A lysine on a loop of the target stands within reach of both antibody chains, ringed by greasy side chains and close to the end of the protein. The target is an RNA-binding protein from Eubacteriales, and the binder is an antibody Fv, a heavy and a light variable domain. The structures are computed, and so are the binding effects: nothing here has been measured.

Target sequence: MCESNAYLKDGDNEVMLMESVDTIEPYENGLKLMDSFGKQMFIKAKIKNMTLLNHRIILEKLPLDNL
Starting design, heavy and light chains: VH: EVQLVESGGGLIQPGGSLRLSCSASEFTLSSYIMTWVRQAPGKGLEWVSIIFKRGSTEYADSVKGRFSISRDDSRNTLYLQMNSLRAEDTAVYYCARVAVSTSSILDSVSYDIWGQGTMVTVSS VL: QSALTQPPSASGSPGQSVTISCTGTRSDYEDYMPISWYQQHPGKAPKLIISENSKRPSGVPARFSGSKSGNRASLTVSGLQTEDEADYYCSSGDVYIDDYVFGTGTKVTVL

Co-folded model of the target and the binder:
Amino acid sequence: MCESNAYLKDGDNEVMLMESVDTIEPYENGLKLMDSFGKQMFIKAKIKNMTLLNHRIILEKLPLDNL
Amino acid sequence: EVQLVESGGGLIQPGGSLRLSCSASEFTLSSYIMTWVRQAPGKGLEWVSIIFKRGSTEYADSVKGRFSISRDDSRNTLYLQMNSLRAEDTAVYYCARVAVSTSSILDSVSYDIWGQGTMVTVSS
Amino acid sequence: QSALTQPPSASGSPGQSVTISCTGTRSDYEDYMPISWYQQHPGKAPKLIISENSKRPSGVPARFSGSKSGNRASLTVSGLQTEDEADYYCSSGDVYIDDYVFGTGTKVTVL
């Protein structure tokens, strides 16, 4: 599989949010993610970086103060 | 004492509209994230909507497009405008105050203050 | 979206212990998602009894305890008393992920 996984990173910690990400779209105060099975997630985050060879998409929290 | 009191429930026909109110005592609503949670008779709790401190809102899929959460800071009151009501919207509606913890990588919520609820019945 | 499954019922005699499970459907971020627990007596509003997996708010008796391992959380009521007869709900939610869910609920009966 050449699909990438999405992670939320906060300092030195990270958690996998979604495996096999198909699409990522800007959406209001964050992002809409959809996996290869059509499961979707909305998260108040921005893309920090993507490492295509490692199949990783790193997201970073948006500040709560903006909400 | 810190308190939430809901009002505005009642009997309404399908397709009708109703606005619920939630008055807060002894704390400032705009300093907290606030939520609505409903419970159909004999059923479990179901999250409905949330409003953040600066007014950003989110809704459960089942009510999105029909319900609107808002607040009036000058009256210290939270509202839920319910439009295009359906029989499945029949429930006791609770407002609740949201507490946020930042002790993990995910900022978890809990609901630390609840009102006593107001009953909405949608029936022909 | 997430789902939290609880047994429909649990029972015990006064003085015994009852443990209620709350199990998520995913093993990825749910391992990191803290759980809260609510008690609801008939005709009453829910009341928060455990936050952040194991933290008791002021006024909640020490006989209520919570824990979590992976996507499975547990609420234990020790020294069971008649007033503990109620419905119990777990909940998870995160302000960044917009996935606010309550468990299916457990009716605890004191025999």
């Amino acid at each position: 599989m050449c699909e990438s996984n999405a992670y939320l990173k906060d300092g030195d910690n990270e958690v996998m949010l979604m495996e096999s990400v198909d699409t990522i779209e800007p959406y209001e105060n964050g992002l809409k993610l959809m996996d290869s099975f059509g499961k979707q997630m909305f998260i108040k985050a921005k893309i920090k970086n993507m490492t295509l060879l490692n199949h990783r998409i790193i997201l970073e929290k948006l500040p709560l103060d903006n909400l | 004492e810190v308190q939430l009191v809901e009002s505005g429930g009642g009997l309404i026909q399908p397709g009708g509209s109703l606005r619920l109110s939630c008055s807060a005592s002894e704390f400032t609503l705009s300093s907290y994230i606030m939520t609505w949670v409903r419970q159909a008779p004999g059923k479990g709790l179901e999250w409905v909507s949330i409003i953040f401190k600066r007014g950003s809102t989110e809704y459960a899929d089942s009510v999105k497009g029909r319900f609107s959460i808002s607040r009036d800071d000058s009256r210290n009151t939270l509202y839920l405008q319910m439009n295009s009501l359906r029989a499945e919207d029949t429930a006791v509606y609770y407002c609740a105050r949201v507490a946020v913890s930042t002790s993990s990588i995910l900022d978890s919520v809990s609901y630390d203050i609840w009102g006593q609820g107001t009953m909405v019945t949608v029936s022909s | 979206q997430s789902a939290l499954t609880q047994p429909p019922s649990a029972s015990g005699s006064p003085g015994q212990s009852v443990t209620i499970s709350c199990t998520g459907t995913r093993s990825d971020y749910e391992d990191y998602m803290p759980i809260s627990w609510y008690q609801q007596h008939p005709g009453k509003a829910p009341k928060l009894i455990i936050s952040e997996n194991s933290k008791r708010p002021s006024g909640v008796p020490a006989r209520f305890s919570g824990s979590k391992s992976g996507n499975r959380a547990s609420l234990t009521v020790s020294g069971l008393q008649t007033e503990d007869e109620a419905d119990y709900y777990c909940s998870s939610g995160d302000v960044y992920i917009d996935d606010y869910v309550f468990g299916t609920g457990t009716k605890v009966t004191v025999l």

Numbering runs sequentially along each chain, not by an antibody scheme. The lysine is target K44. In the starting model, heavy E58 and light D98 both form salt bridges with it, while heavy F52 and light Y96 pack against it. Nearby, heavy R54 reaches target D65, N66 and L67, the last residue of the chain shown. On the other side, heavy I105 lies against target D10, N13, E14 and V15, and the first light-chain loop, CDR-L1, runs along target V15, M16 and L17.

The first round brings two mutations in CDR-L1, light D28N and light Y32E. Together they are expected to enhance affinity, and both are kept. Residue 28 stays in light contact with target M16 and L17, now without a charge, and E32 still packs on target V15 as the tyrosine did. Heavy S56 loses a hydrogen bond to target N29. These contacts don't explain the gain, and the two mutations can't be separated.

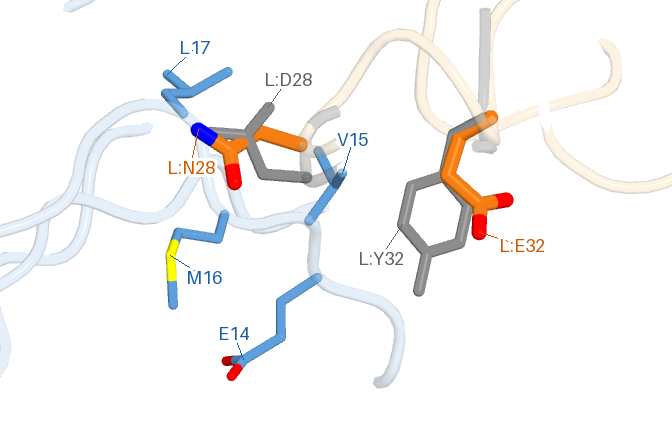
Light D28N and Y32E near target E14, V15, M16 and L17, with old side chains in gray, new ones in orange and target residues in blue. In every panel, a dashed line is a polar contact in that particular model; the description keeps to bonds found in a majority of the models.

Next come heavy D107Y, in CDR-H3, and light N28S. Computed binding is about level with the best design so far, which stays as it was. D107 had a salt bridge with target K61, and the tyrosine only grazes that lysine. S28, meanwhile, gains a hydrogen bond to the backbone of target M16 and packs on it. Perhaps the lost charge pairing and the new polar contact offset each other, though several heavy-chain contacts with K44 and L67 also go.

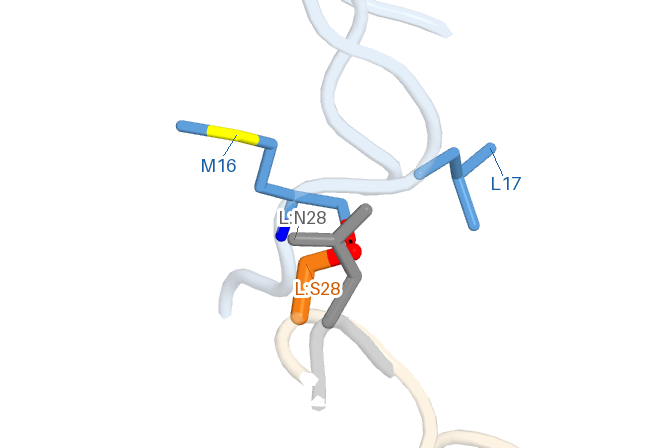
Light N28S beside target M16 and L17.

The following round pairs heavy F52Y, in CDR-H2, with light Y29S, in CDR-L1. Predicted affinity decreases, so neither is carried forward. Y29 packed on target L17 and M41 and shared a backbone hydrogen bond with M16; S29 makes only slight contact with L17 and M41. Serine is probably too small and polar to cover that greasy surface. On the heavy chain, Y52 keeps L67 but loses K44, and E58 drops its salt bridge with K44. The round can't say which mutation costs more.

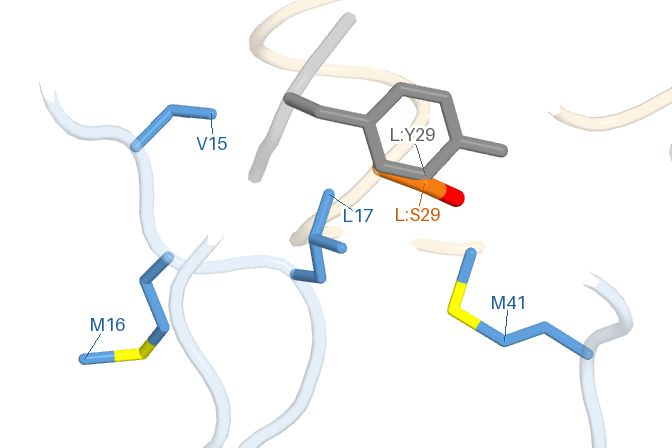
Light Y29S near target V15, M16, L17 and M41.

Heavy R54Y and light Y96K are made together. The modelled interaction gets much weaker, and both are dropped. R54 had a hydrogen bond to the backbone of target D65 and packed on D65, N66 and L67. Y96, in CDR-L3, packed on target K44, K61 and L64 and bonded to the backbones of K44 and L62. The model can't place either new side chain with confidence. A likely problem at 96 is that lysine brings positive charge between two target lysines, but the pair can't be split.

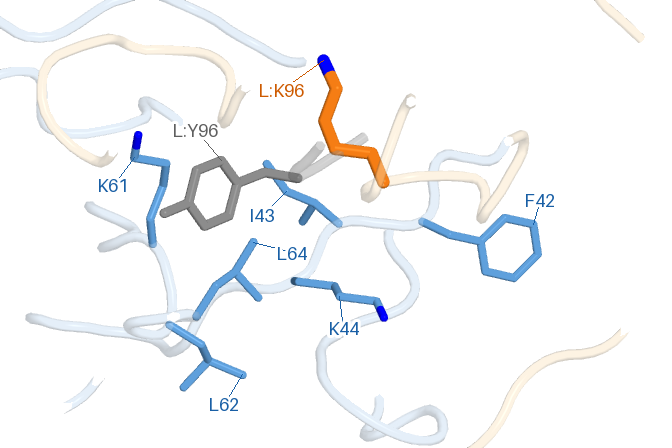
Light Y96K among target F42, I43, K44, K61, L62 and L64.

Light E32D and light D98K form the next pair. The result scores about the same as the best design so far, which remains in place. D32 packs on target V15 just as E32 did. The change at 98 is more drastic: the salt bridge with target K44 disappears, and K98 instead packs on target F42 and pairs with it backbone to backbone. The new contacts with F42 may make up for the lost charge pairing.

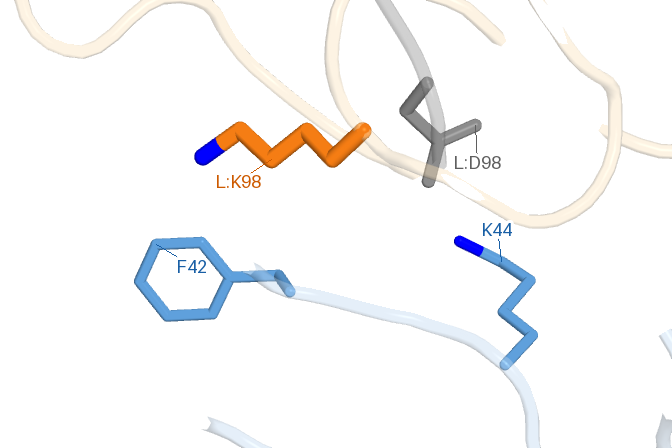
Light D98K near target F42 and K44.

Heavy I105L and light Y96W arrive together, and computed binding goes down sharply; the earlier residues stay. L105 keeps nearly all of I105's contacts, losing only target K9. W96 still packs on K44, K61 and L64 and adds L67, but the hydrogen bond to the backbone of L62 is gone. Tryptophan's extra bulk may fit poorly here. Heavy D107 also loses its salt bridge with K61, so the blame can't be assigned.

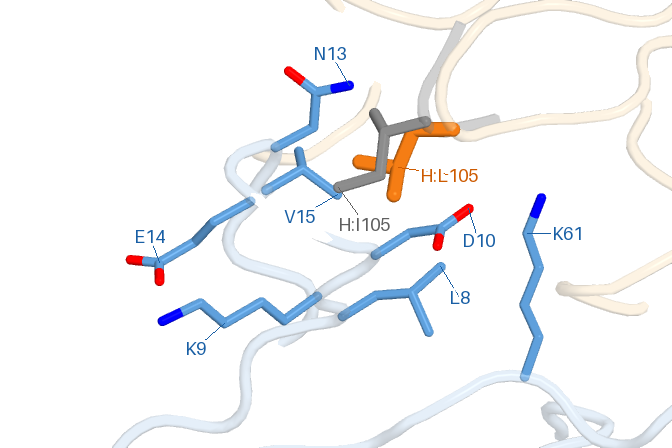
Heavy I105L near target L8, K9, D10, N13, E14, V15 and K61.

Light M33K, in CDR-L1, is a single mutation. Predicted affinity increases, and K33 joins the best design so far. Neither the methionine nor the lysine touches the target steadily. Elsewhere in the model, heavy K53 forms a salt bridge with target D65, heavy S56 regains its hydrogen bond to N29, and light Y29 packs on V15 while losing its backbone pairing with M16. How a residue without contacts of its own would bring this about is not clear from the model.

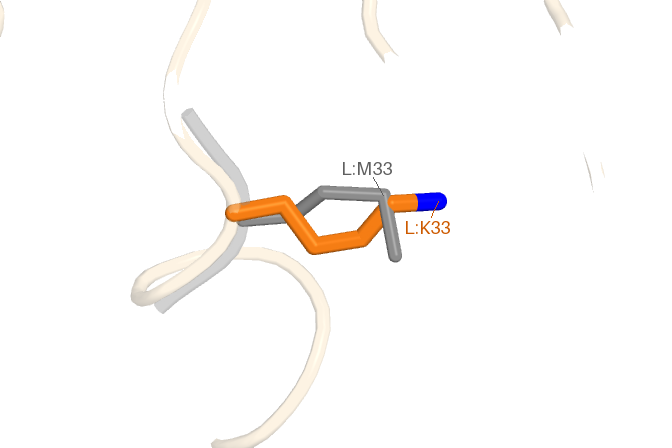
Light M33K, with no target residue close enough to be drawn.

Heavy R54N comes with light V95Y, in CDR-L3. The pair is expected to reduce affinity by a large margin and isn't kept. N54 packs only on target N66, having lost D65 and L67; asparagine is shorter than arginine and carries no charge. Y95 gains contacts, packing on K44, L64 and N66 and hydrogen-bonding to N66, where V95 had packed on L64 alone. More contacts at 95 don't rescue the design, though they don't show which mutation hurts.

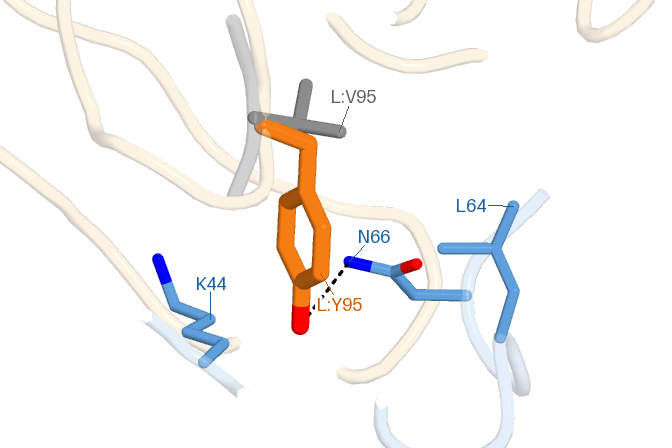
Light V95Y near target K44, L64 and N66.

Heavy R54H and heavy V100W, the latter in CDR-H3, form another pair. The design scores below the best so far, and both are left out. H54 packs on target L67 but gives up D65 and N66, plausibly because histidine is shorter and mostly uncharged. W100 packs on L67 too, where V100 had only brushed L64. Heavy K53 loses its salt bridge with D65 as well, and the two mutations remain entangled.

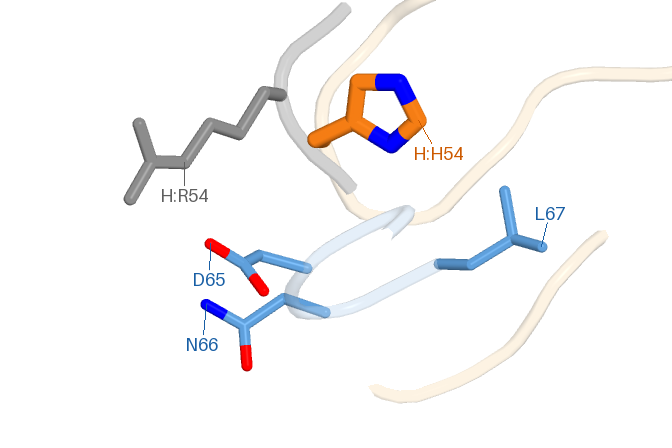
Heavy R54H near target D65, N66 and L67.

With heavy F52M and light Y96N, the modelled interaction gets weaker, and the phenylalanine and tyrosine stay. M52 still packs on target L67 but no longer on K44. N96 keeps its backbone pairing with K44 and its packing on K61, but loses the packing on K44 and L64. Asparagine, small and polar, offers less to a leucine than an aromatic ring does. That may be part of the cost, but M52 could share it.

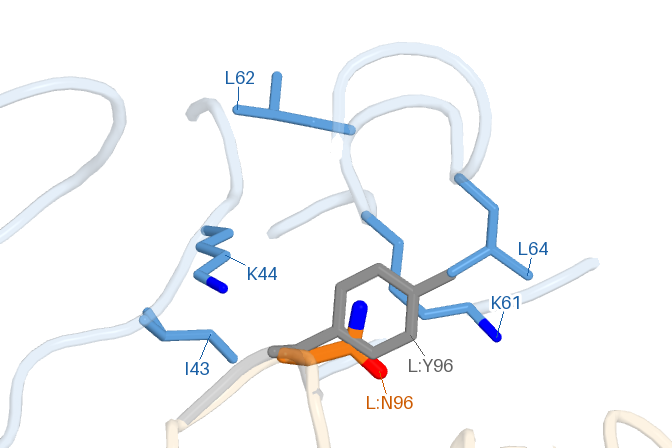
Light Y96N near target I43, K44, K61, L62 and L64.

Light V95T and light Y96G alter neighbors in CDR-L3. Computed binding falls far below that of the best design so far, which is unchanged. G96 has no side chain, so only the backbone pairing with target K44 survives, and the packing on K44, K61 and L64 is lost. T95 gives up L64 and gains a backbone hydrogen bond to K44. Losing the tyrosine side chain probably matters, but threonine's share is unknown.

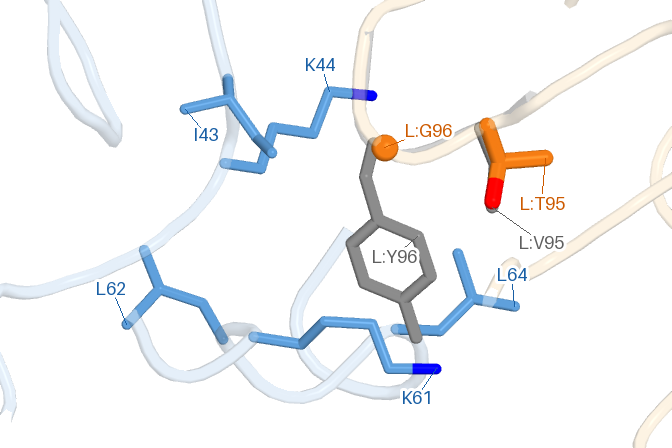
Light V95T and Y96G near target I43, K44, K61, L62 and L64.

Light D98Y is tested alone. It is expected to reduce affinity greatly, and D98 stays. The salt bridge with target K44 is replaced by packing on F42 and K44. Heavy K53 loses its salt bridge with D65, and R54 its hydrogen bond to that residue's backbone. The missing charge pair with K44 can't be the whole story, since K98 lacked it too and, alongside E32D, held level. The contacts don't settle why tyrosine fares so much worse.

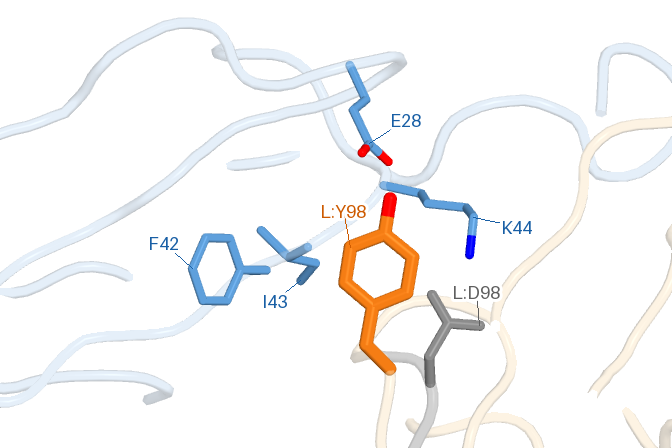
Light D98Y near target E28, F42, I43 and K44.

Heavy F52V is also a single mutation. Predicted affinity barely moves, and F52 stays. The valine loses the packing on target K44 and keeps only a faint touch on L67, while heavy S56 loses its contacts with N29 and L67. In return, light Y96 hydrogen-bonds to the backbone of L62 and packs on it. A smaller greasy side chain seems tolerable here, perhaps helped by those gains.

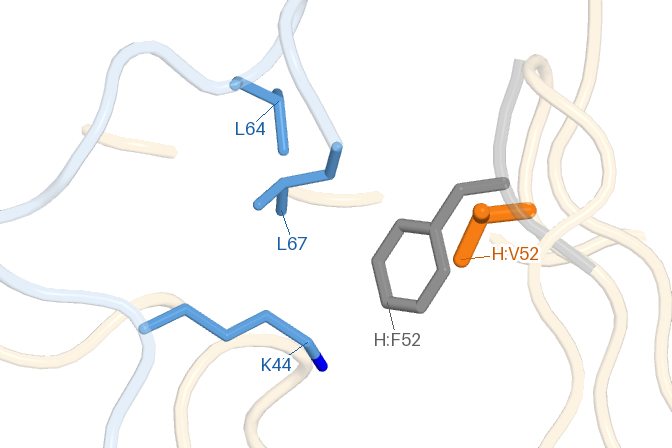
Heavy F52V near target K44, L64 and L67.

Heavy S104G, in CDR-H3, is combined with light K33M, which restores the starting methionine. The pair scores below the best design so far, and neither is adopted. S104 had no steady contact and G104 merely grazes target K61; residue 33 touches nothing in either form. Heavy K53 again loses its salt bridge with D65. The drop agrees with the gain seen when K33 came in alone, but the glycine's part stays open.

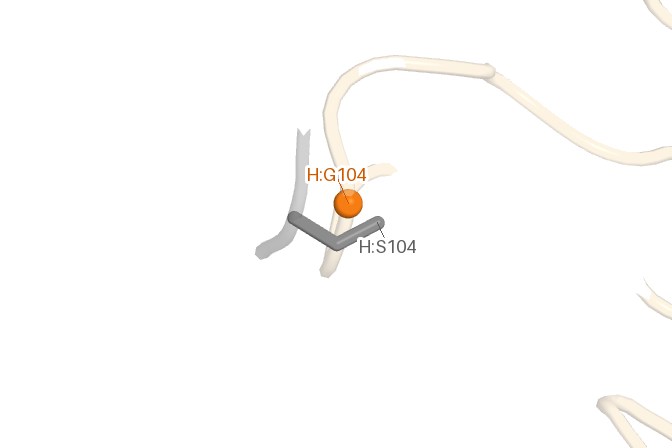
Heavy S104G, with no target residue close enough to be drawn.

Heavy F52Y returns, this time alone. Computed binding goes down, and F52 holds its place. Y52 packs on target L67 but not on K44. Heavy K53 and R54 lose their bonds to D65, and light Y29 no longer packs on V15. Since valine held level with even less contact, lost packing is a weak explanation; the polar hydroxyl that tyrosine adds beside a leucine is a more likely one.

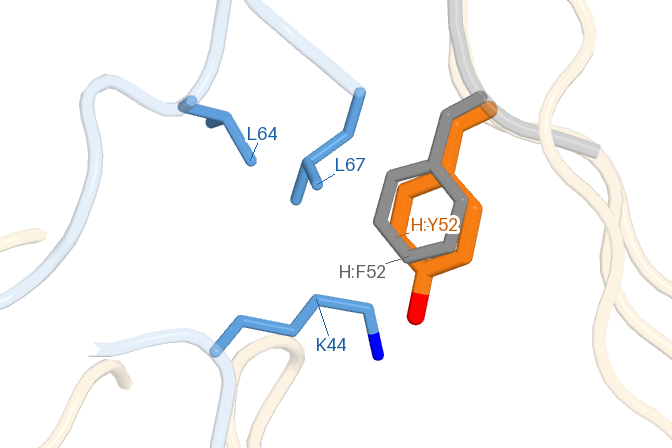
Heavy F52Y near target K44, L64 and L67.

Heavy S104G and light D98K now come together. The modelled interaction gets stronger, and both are carried forward. K98 gives up the salt bridge with target K44, packing on F42 and pairing with its backbone instead. G104 makes no steady contact. Salt bridges from heavy K53 to D65 and from heavy D107 to K61 are lost, while heavy T57 gains a backbone hydrogen bond to N29 and E58 packs on K44. E58 still offers K44 a negative partner, which may be why D98 can be spared. The gain belongs to the pair, not to either mutation.

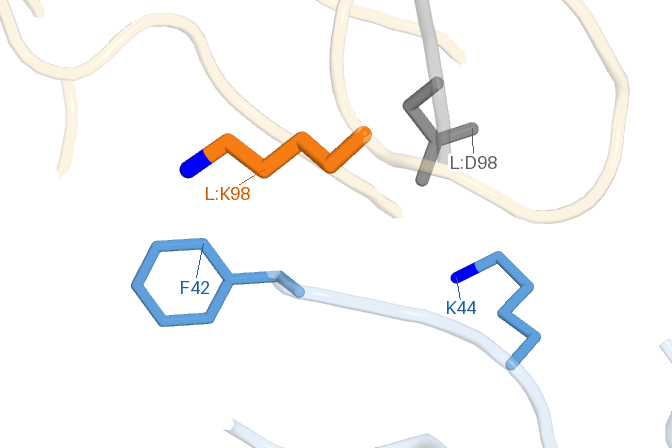
Light D98K near target F42 and K44.

That last design is the overall best, with predicted affinity far above the start. It carries heavy S104G and light D28N, Y32E, M33K and D98K.

Final design, heavy and light chains: VH: EVQLVESGGGLIQPGGSLRLSCSASEFTLSSYIMTWVRQAPGKGLEWVSIIFKRGSTEYADSVKGRFSISRDDSRNTLYLQMNSLRAEDTAVYYCARVAVSTSGILDSVSYDIWGQGTMVTVSS VL: QSALTQPPSASGSPGQSVTISCTGTRSNYEDEKPISWYQQHPGKAPKLIISENSKRPSGVPARFSGSKSGNRASLTVSGLQTEDEADYYCSSGDVYIKDYVFGTGTKVTVL

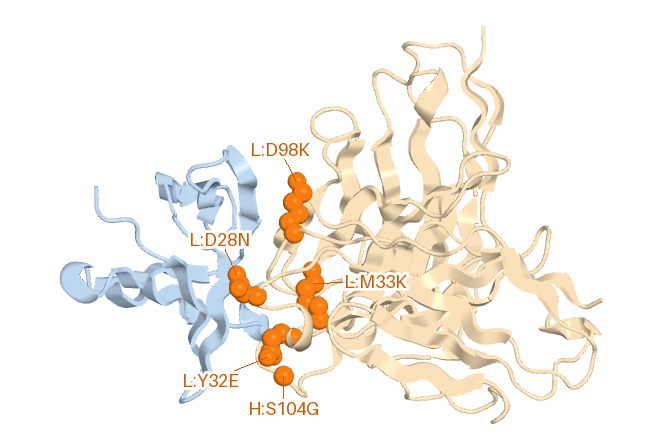
The whole final complex, with the target in pale blue, the binder in pale orange and the side chains that differ from the start as orange spheres.

What does this target want from a binder? The predictions favor a tyrosine at light 96, set among K44, K61 and L64. Lysine, tryptophan, asparagine and glycine there all appear in weaker designs, though always beside a second mutation. They also favor arginine at heavy 54, long and charged, near D65, N66 and L67; tyrosine, asparagine and histidine all coincide with losses, again never alone. Light V95, against L64, looks worth keeping, with the same caution.

Heavy 52 calls for a greasy side chain facing L67. Phenylalanine and valine are predicted to do about equally well, while tyrosine alone costs affinity. Heavy I105 covers the patch from L8 to V15, and its one replacement, leucine, was never isolated. Light Y29 suits V15, L17 and M41, but the case against serine is clouded by the F52Y that came with it.

Charge needs care. Heavy E58 pairs with K44 in the final model and was never varied. At light 98, lysine is acceptable or better in the pairs tried, whereas tyrosine alone is strongly disfavored. The salt bridge from heavy D107 to K61 seems dispensable, as the final design lacks it. In CDR-L1, small polar residues at 28 and an acid at 32 are compatible with good predictions, and lysine at 33 is the only improvement seen from a single mutation, for reasons the contacts don't reveal.

The things to avoid, then, are trimming or recharging light Y96, shortening heavy R54, putting a tyrosine at heavy 52 or light 98, and judging a mutation only by how many contacts it adds.